The target was the DUF1659 domain-containing protein of Anaerovibrio lipolyticus.

Target sequence: MVNRTVVSSALKFGFETEEEKNGQPVIETKTISNMNGLASDEDFQAVAGEIAPLYNKIPDIVYRVDTVALEAA

Starting minibinder: SNAYIEGTIDWSDEMMNLKLDAVKDLAEAFEENGEEREVEVEDSDGNILTLAITKEGVRVRLREEDGVQTVIIPLERVLRLRRLLDIVLVPQNQ

Computed backbone of the complex, before any changes:
């Protein structure tokens, strides 16, 4: 049996730039670290909505990024 | 309408994290005690972030090598952020 533990969580904002590479827009990212990994995706989305206006541009995508440790039981 | 102007600073990840932590603490003291406070934080590159809360909101001043930038976060957004950040930014002890 393998145990999973969320050891860190982050909220990441993606901003499309005007540049392209291989036909894809180049995406610049900004990251809010030290998020509570036990909080729901809905809570992450709500807080993202309040943080996004504080940046100088409108994010095109929002990610939740969890780092998970695996341990044998 | 003034909330739109708040997005003129290109916040680094470290400074945004420091700003959110400070805003949460300032808003908590303001809501609980009516305390109008000012705090100063420094990132690892020596940039200085100064925040002051009043009835108008949080005035954020960022000093960098290139100069100084100032924005105001409206009080209503500050209070919403404080409540959400209590849930999602700081690990809770149970």
């Amino acid at each position: 049996m393998v145990n999973r533990t969320v050891v860190s969580s982050a909220l990441k904002f993606g901003f499309e730039t005007e540049e392209e590479k291989n036909g894809q827009p180049v995406i610049e990212t900004k990251t809010i670290s030290n998020m509570n990994g036990l909080a729901s995706d809905e809570d992450f989305q709500a807080v993202a909505g309040e943080i996004a206006p504080l940046y100088n541009k409108i994010p095109d995508i929002v990610y939740r990024v969890d780092t998970v440790a695996l341990e044998a039981a | 309408s003034n909330a739109y102007i708040e997005g003129t600073i290109d916040w680094s990840d470290e400074m945004m994290n420091l700003k959110l932590d400070a805003v949460k603490d300032l808003a908590e003291a303001f809501e609980e005690n009516g305390e109008e406070r000012e705090v100063e934080v420094e990132d690892s590159d020596g940039n200085i972030l100064t925040l002051a809360i009043t009835k108008e909101g949080v005035r954020v001043r960022l000093r960098e090598e290139d100069g100084v930038q100032t924005v105001i976060i409206p009080l209503e957004r500050v209070l919403r952020l404080r409540r959400l950040l209590d849930i999602v930014l700081v690990p809770q002890n149970q």

All structures and outcomes were computed, not measured, with each effect inferred by comparing predicted interfaces.

## Variant 1: Asp13Arg

Asp13, in the binder's first helix, lay against target Lys30 and Thr31 and hydrogen-bonded to the Thr31 backbone. Relative to the starting design, the initial reference, Asp13Arg was predicted to diminish binding sharply. The binder could no longer be placed reliably. A short acidic side chain probably suited this site, whereas arginine brought positive charge near target Lys30.

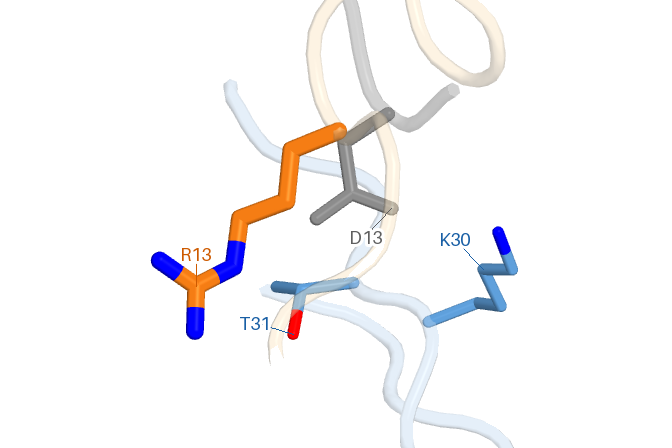
Asp13Arg is shown with target Lys30 and Thr31, with the old side chain in gray, the new one in orange and target residues in blue. In every panel, a dashed line is a polar contact in that particular model; the description keeps to bonds found in a majority of the models.

## Variant 2: Val71Met

Val71, on the binder's fourth strand, made no consistent contact with the target. Val71Met was predicted to boost binding and became the reference. Methionine packed against target Leu54, presumably because its longer, flexible side chain reached a hydrophobic surface that valine could not.

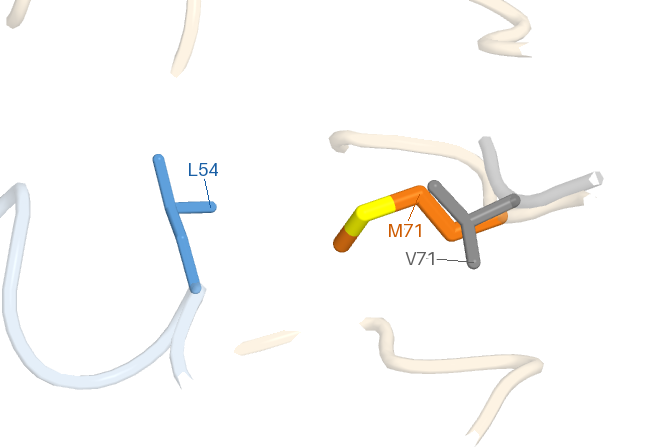
Val71Met is shown with target Leu54.

## Variant 3: Ile9Lys

Ile9, in the binder's N-terminal loop, only grazed target Asn56. The Ile9Lys variant was expected to be a much weaker binder, and its position on the target was uncertain. So faint a contact did not explain the loss, although isoleucine may have helped to hold the loop in shape.

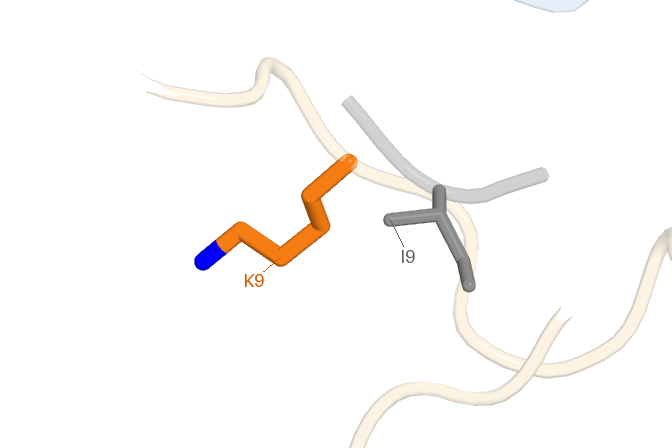
Ile9Lys is shown with no target residue near enough to be drawn.

## Variant 4: Ile9Asn and Asp10Thr

Beside Ile9 and its faint contact with target Asn56, binder Asp10 formed a salt bridge with target Lys30 but also lay near the like-charged Glu28. Together, the swaps were predicted to diminish binding greatly, and no dependable binding mode emerged. Either the missing hydrophobic side chain or the missing acid could have been responsible.

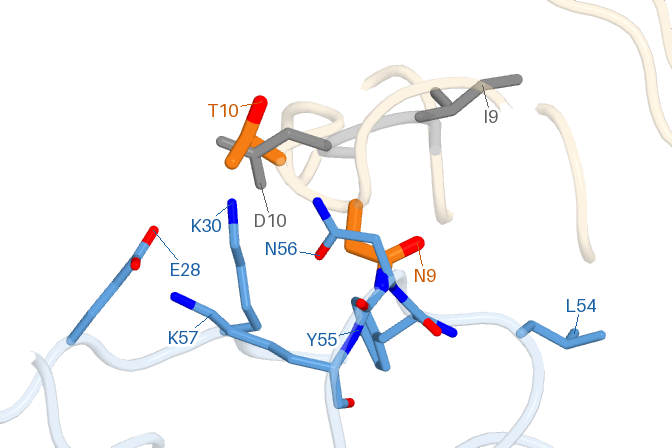
Ile9Asn and Asp10Thr are overlaid on the reference pose, with target residues including Glu28, Lys30 and Asn56.

## Variant 5: Ile5Asp, Lys19Arg and Leu89Glu

These binder residues all touched the target lightly: loop residue Ile5 at Pro53 and Leu54, first-helix Lys19 at Leu54, and loop residue Leu89 at Ser33 to Met35. The combination was expected to be a far weaker binder.

Arg19 packed against target Leu54 and hydrogen-bonded to its backbone, but Asp5 made no lasting contact and Glu89 only skimmed target Asn34 to Asn36. Binder Met71 lost its packing on Leu54, and binder Ile87 its backbone hydrogen bond to Asn36. Replacing hydrophobic residues with acids may have loosened both ends of the interface.

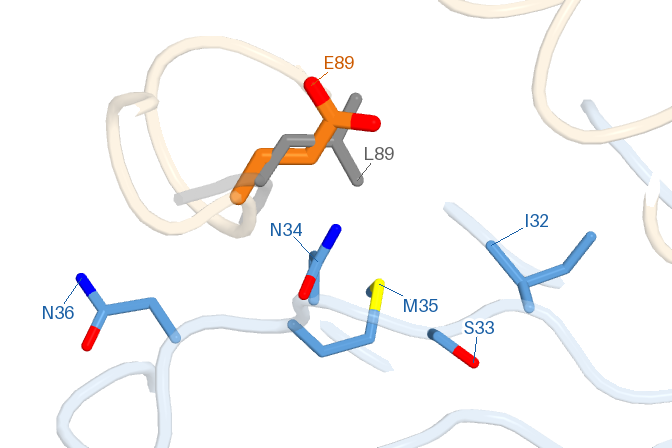
Leu89Glu is shown with target Ile32 to Asn36.

## Variant 6: Asp13Glu and Leu85Tyr

Binder Asp13 contacted target Lys30 and Thr31, while Leu85, in the second helix, brushed target Val47. A large drop in binding was predicted for the pair, and the complex could not be modelled with confidence. Glutamate kept the charge but may have been too long for aspartate's hydrogen bond, or tyrosine may have crowded the helix.

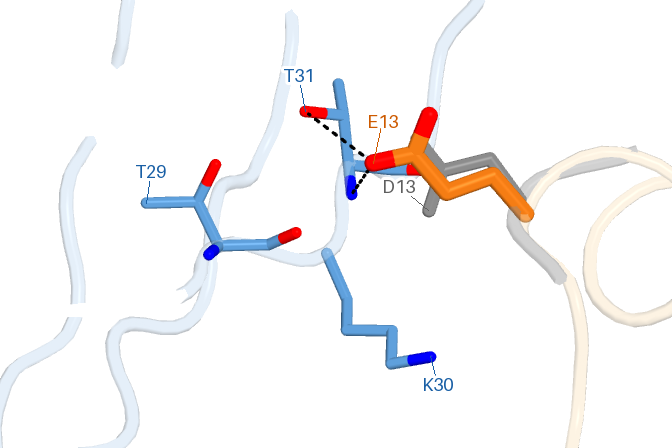
Asp13Glu is shown with target Thr29, Lys30 and Thr31.

## Variant 7: Leu85Ile and Gln92Met

Binder Leu85 lightly touched target Val47, and Gln92, in the C-terminal loop, hydrogen-bonded to target Asn34. This variant was expected to be a weaker binder. Ile85 had no stable target contact, Met92 merely grazed Asn34, and the salt bridge from binder Asp10 to target Lys30 disappeared. Losing glutamine's amide plausibly contributed, though neither swap was tested alone.

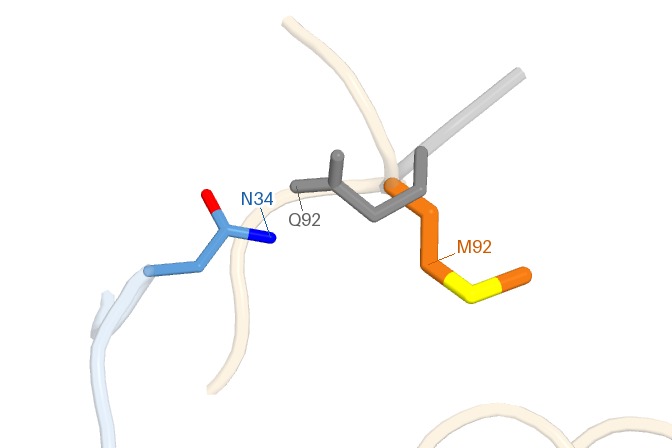
Gln92Met is shown with target Asn34.

## Variant 8: Leu84Phe and Leu89His

Leu84, in the binder's second helix, rested on target Ala46 and Val47, and Leu89 skimmed target Ser33 to Met35. The swaps were predicted to leave binding essentially unchanged and were not kept. Phe84 retained leucine's contacts and added target Glu50, His89 hydrogen-bonded to the target Ser33 backbone, and binder Val88 reached target Ala39. These added contacts brought no evident net benefit.

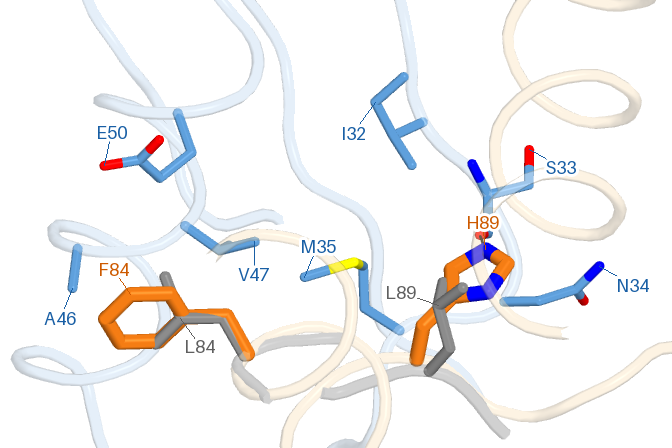
Leu84Phe and Leu89His are shown with target Ile32 to Met35, Ala46, Val47 and Glu50.

## Variant 9: Met16Leu

Met16, in the binder's first helix, nestled against target Ile32, Leu54 and Tyr55. Met16Leu was predicted to diminish binding. Leucine kept only the Ile32 contact, suggesting that hydrophobicity was not enough and that spanning this patch required methionine's unbranched reach.

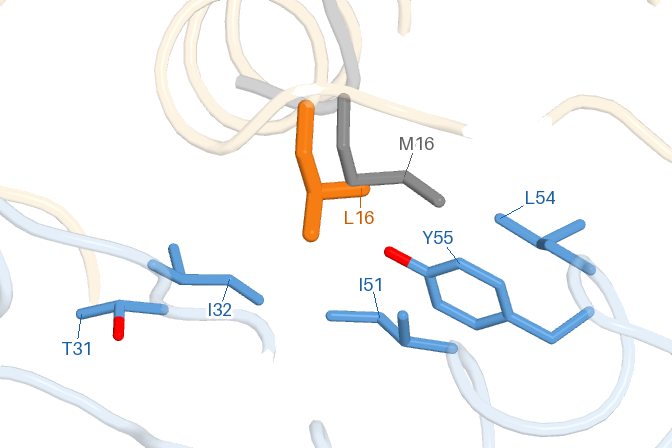
Met16Leu is shown with target residues including Ile32, Leu54 and Tyr55.

## Variant 10: Asp13Asn and Leu85Ile

In the reference, binder Asp13 engaged target Lys30 and Thr31, and Leu85 lay at the edge of target Val47. A much weaker binder was expected from these swaps.

Asn13 preserved the packing and hydrogen bond at Thr31 but lost Lys30, and Ile85 again lacked a stable contact. Binder Leu89 gained packing on target Met35, but hydrogen bonds from binder Trp11 to Lys30 and from binder Asn17 to Ser33 were lost. The milder decline in variant 7, which shared Leu85Ile, hinted that the charge of Asp13 mattered.

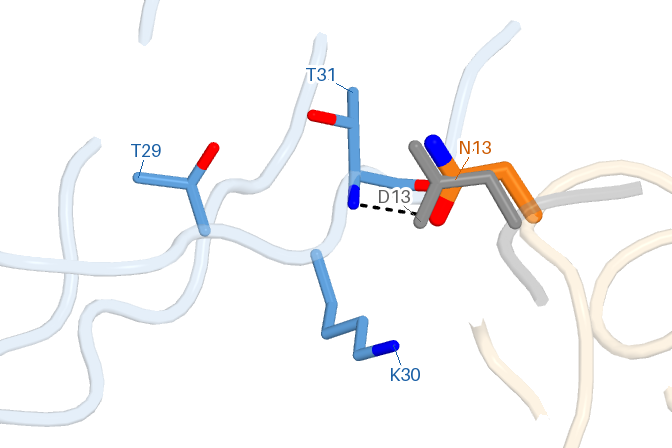
Asp13Asn is shown with target Thr29, Lys30 and Thr31.

## Variant 11: Met71Ile

Binder Met71 packed against target Leu54. Swapping it for isoleucine was predicted to diminish binding markedly. Like the original valine, Ile71 made no persistent target contact, supporting the inference that short, beta-branched side chains could not bridge the gap.

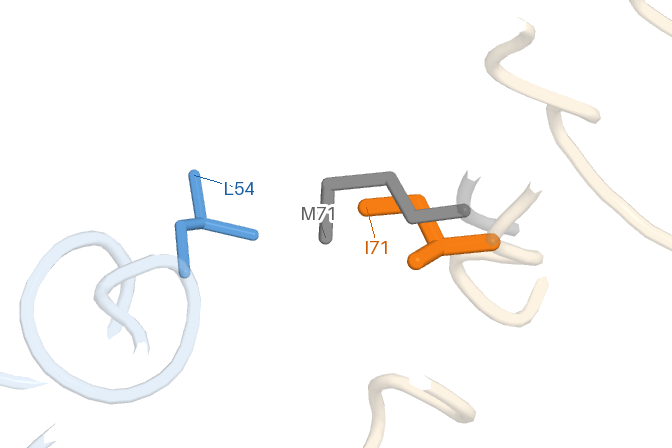
Met71Ile is shown with target Leu54.

## Variant 12: Asn17Tyr and Leu85Glu

Asn17, in the binder's first helix, hydrogen-bonded to the backbone of target Thr31 and Ser33 and lay against Ile32, while Leu85 brushed target Val47. The variant was expected to be a far weaker binder and had no reliable placement. Tyrosine removed an amide suited to the target strand's backbone, and glutamate put a charge near a hydrophobic residue, so either could have been costly.

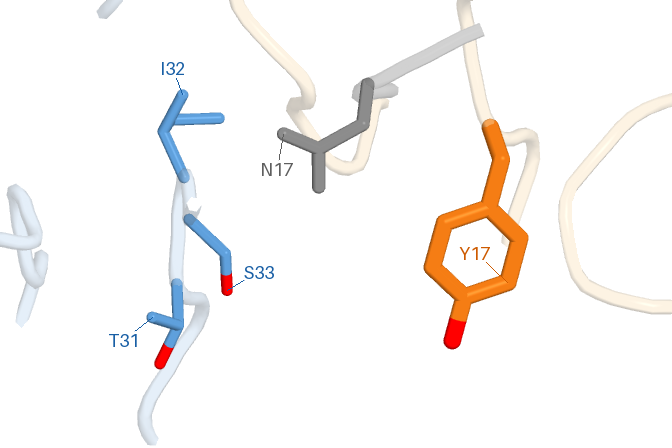
Asn17Tyr is overlaid on the reference pose, with target Thr31, Ile32 and Ser33.

## Variant 13: Ala3Val, Asp13Glu and Arg80Ser

Binder Ala3, near the N-terminus, had no regular target contact, and Asp13 met target Lys30 and Thr31. Arg80, in the second helix, packed against target Glu50 and formed a salt bridge with it. These swaps were predicted to diminish binding severely, leaving the docking uncertain. Serine could not supply the salt bridge, but Asp13Glu had also accompanied a steep decline in variant 6, so the cause remained unresolved.

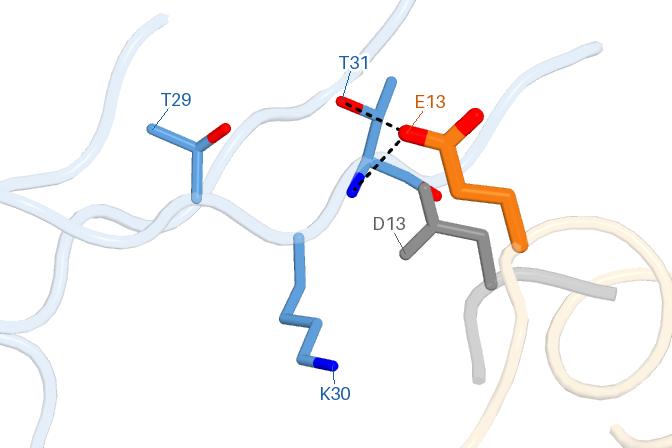
Asp13Glu is shown with target Thr29, Lys30 and Thr31.

## Variant 14: Asn17Gln and Asp21Tyr

Binder Asn17 contacted target Thr31 to Ser33, whereas Asp21, a helical turn away, had no consistent partner on the target. This variant was expected to be a much stronger binder and became the reference.

Gln17 packed against target Ser33 and kept the hydrogen bond to its backbone, while Tyr21 hydrogen-bonded to target Asn34. Binder Leu85 and Val90 also gained packing on target Val47 and Met35, respectively. The longer polar side chains may have seated the helix better along the Ser33 loop, though their separate contributions were unknown.

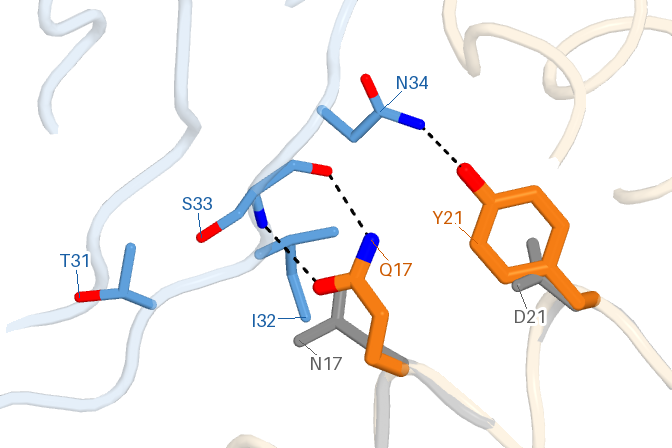
Asn17Gln and Asp21Tyr are shown with target Thr31 to Asn34.

## Variant 15: Lys19Phe, Val23Leu and Ile87Lys

In the binder's first helix, Lys19 grazed target Leu54 and Val23 had no stable target contact. Ile87, in the second helix, lay against target Asp43 and hydrogen-bonded through its backbone to Asn36. The swaps were jointly predicted to boost binding and were carried forward as the reference.

Phe19 packed against Leu54, and Lys87 formed a salt bridge with Asp43 while keeping the backbone bond. Leu23 still did not engage the target. Binder Ile5 and Leu84 gained packing on target Pro53 and Glu50, respectively, and binder Thr8 hydrogen-bonded to target Asn56. Binder Asp10 lost both its Lys30 salt bridge and its unfavorable proximity to Glu28, and binder Arg77 lost contact with Pro53. Matching a ring to a hydrophobic patch and a base to an acid plausibly explained the gain.

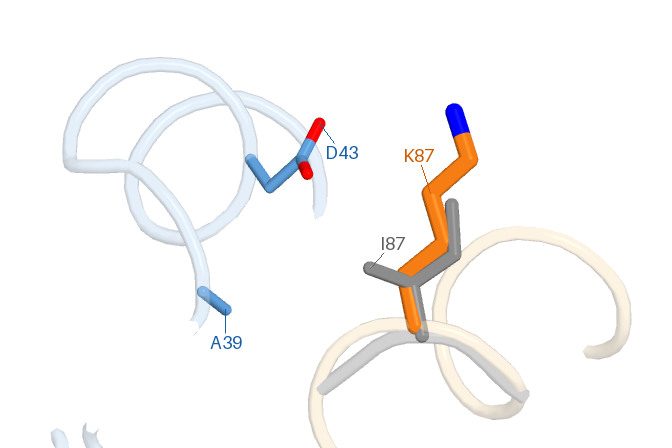
Ile87Lys is shown with target Ala39 and Asp43.

## Variant 16: Ile9Lys and Asp13Tyr

Binder Ile9 now lightly touched target Leu54, and Asp13 retained its contacts with target Lys30 and Thr31. The variant was expected to be a weaker binder.

Lys9 made no lasting contact. Tyr13 packed against target Thr31 and Ser33 and hydrogen-bonded to Ser33, but gave up Lys30 and the Thr31 backbone bond. Binder Asp10 regained its salt bridge and Gln17 reached target Ile32, while the binder's Thr8 and Met71 lost their contacts with Asn56 and Leu54. The loss was milder than with earlier swaps at these positions, perhaps because the improved reference tolerated more.

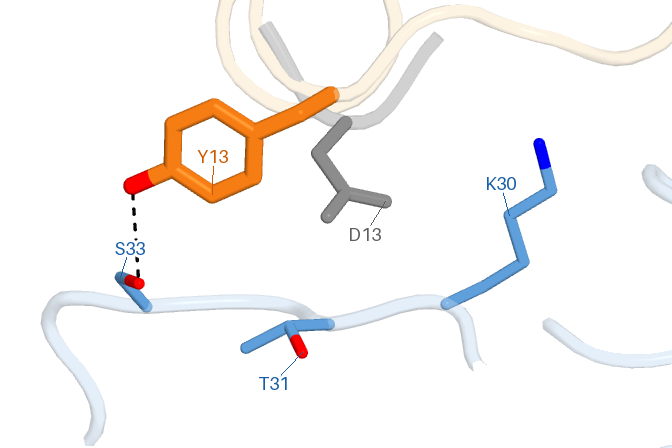
Asp13Tyr is shown with target Lys30, Thr31 and Ser33.

## The final design and what the predictions favored

The best design was variant 15, carrying Asn17Gln, Lys19Phe, Asp21Tyr, Val23Leu, Val71Met and Ile87Lys. It had a confidently modelled interface and was expected to be a much stronger binder than the starting design.

Final sequence: SNAYIEGTIDWSDEMMQLFLYALKDLAEAFEENGEEREVEVEDSDGNILTLAITKEGVRVRLREEDGVQTMIIPLERVLRLRRLLDKVLVPQNQ

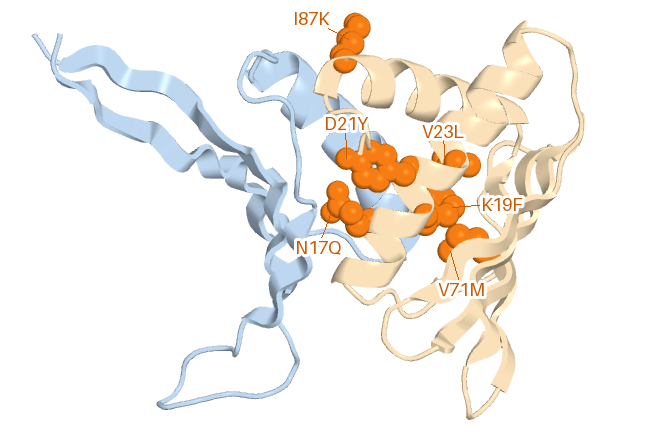
The final complex is shown with the target in pale blue, the binder in pale orange and side chains that differ from the start as orange spheres.

The predictions favored hydrophobic coverage of target Ile32, Ile51, Leu54 and Tyr55, supplied by binder Trp11, Met16, Phe19, Leu20, Met71 and Ile73. Single swaps supported methionine's reach at positions 16 and 71. Binder Leu84 and Val88 covered a further patch around target Val47.

Along target Lys30 to Asn36, the favored design offered hydrogen-bonding partners: Asp13, Gln17 and Tyr21 on the first helix, and the backbones of Trp11, Lys87, Val88 and Val90. The target's acidic Glu50 was met by binder Arg77 and Arg80, and its Asp43 by binder Lys87.

The predictions argued against shorter, branched side chains at binder positions 16 and 71, and against replacing Asp13 or Ile9, since every variant that did so fared worse. Replacing Leu85 or putting acids at hydrophobic binder positions was also disfavored, although that evidence came only from combined swaps.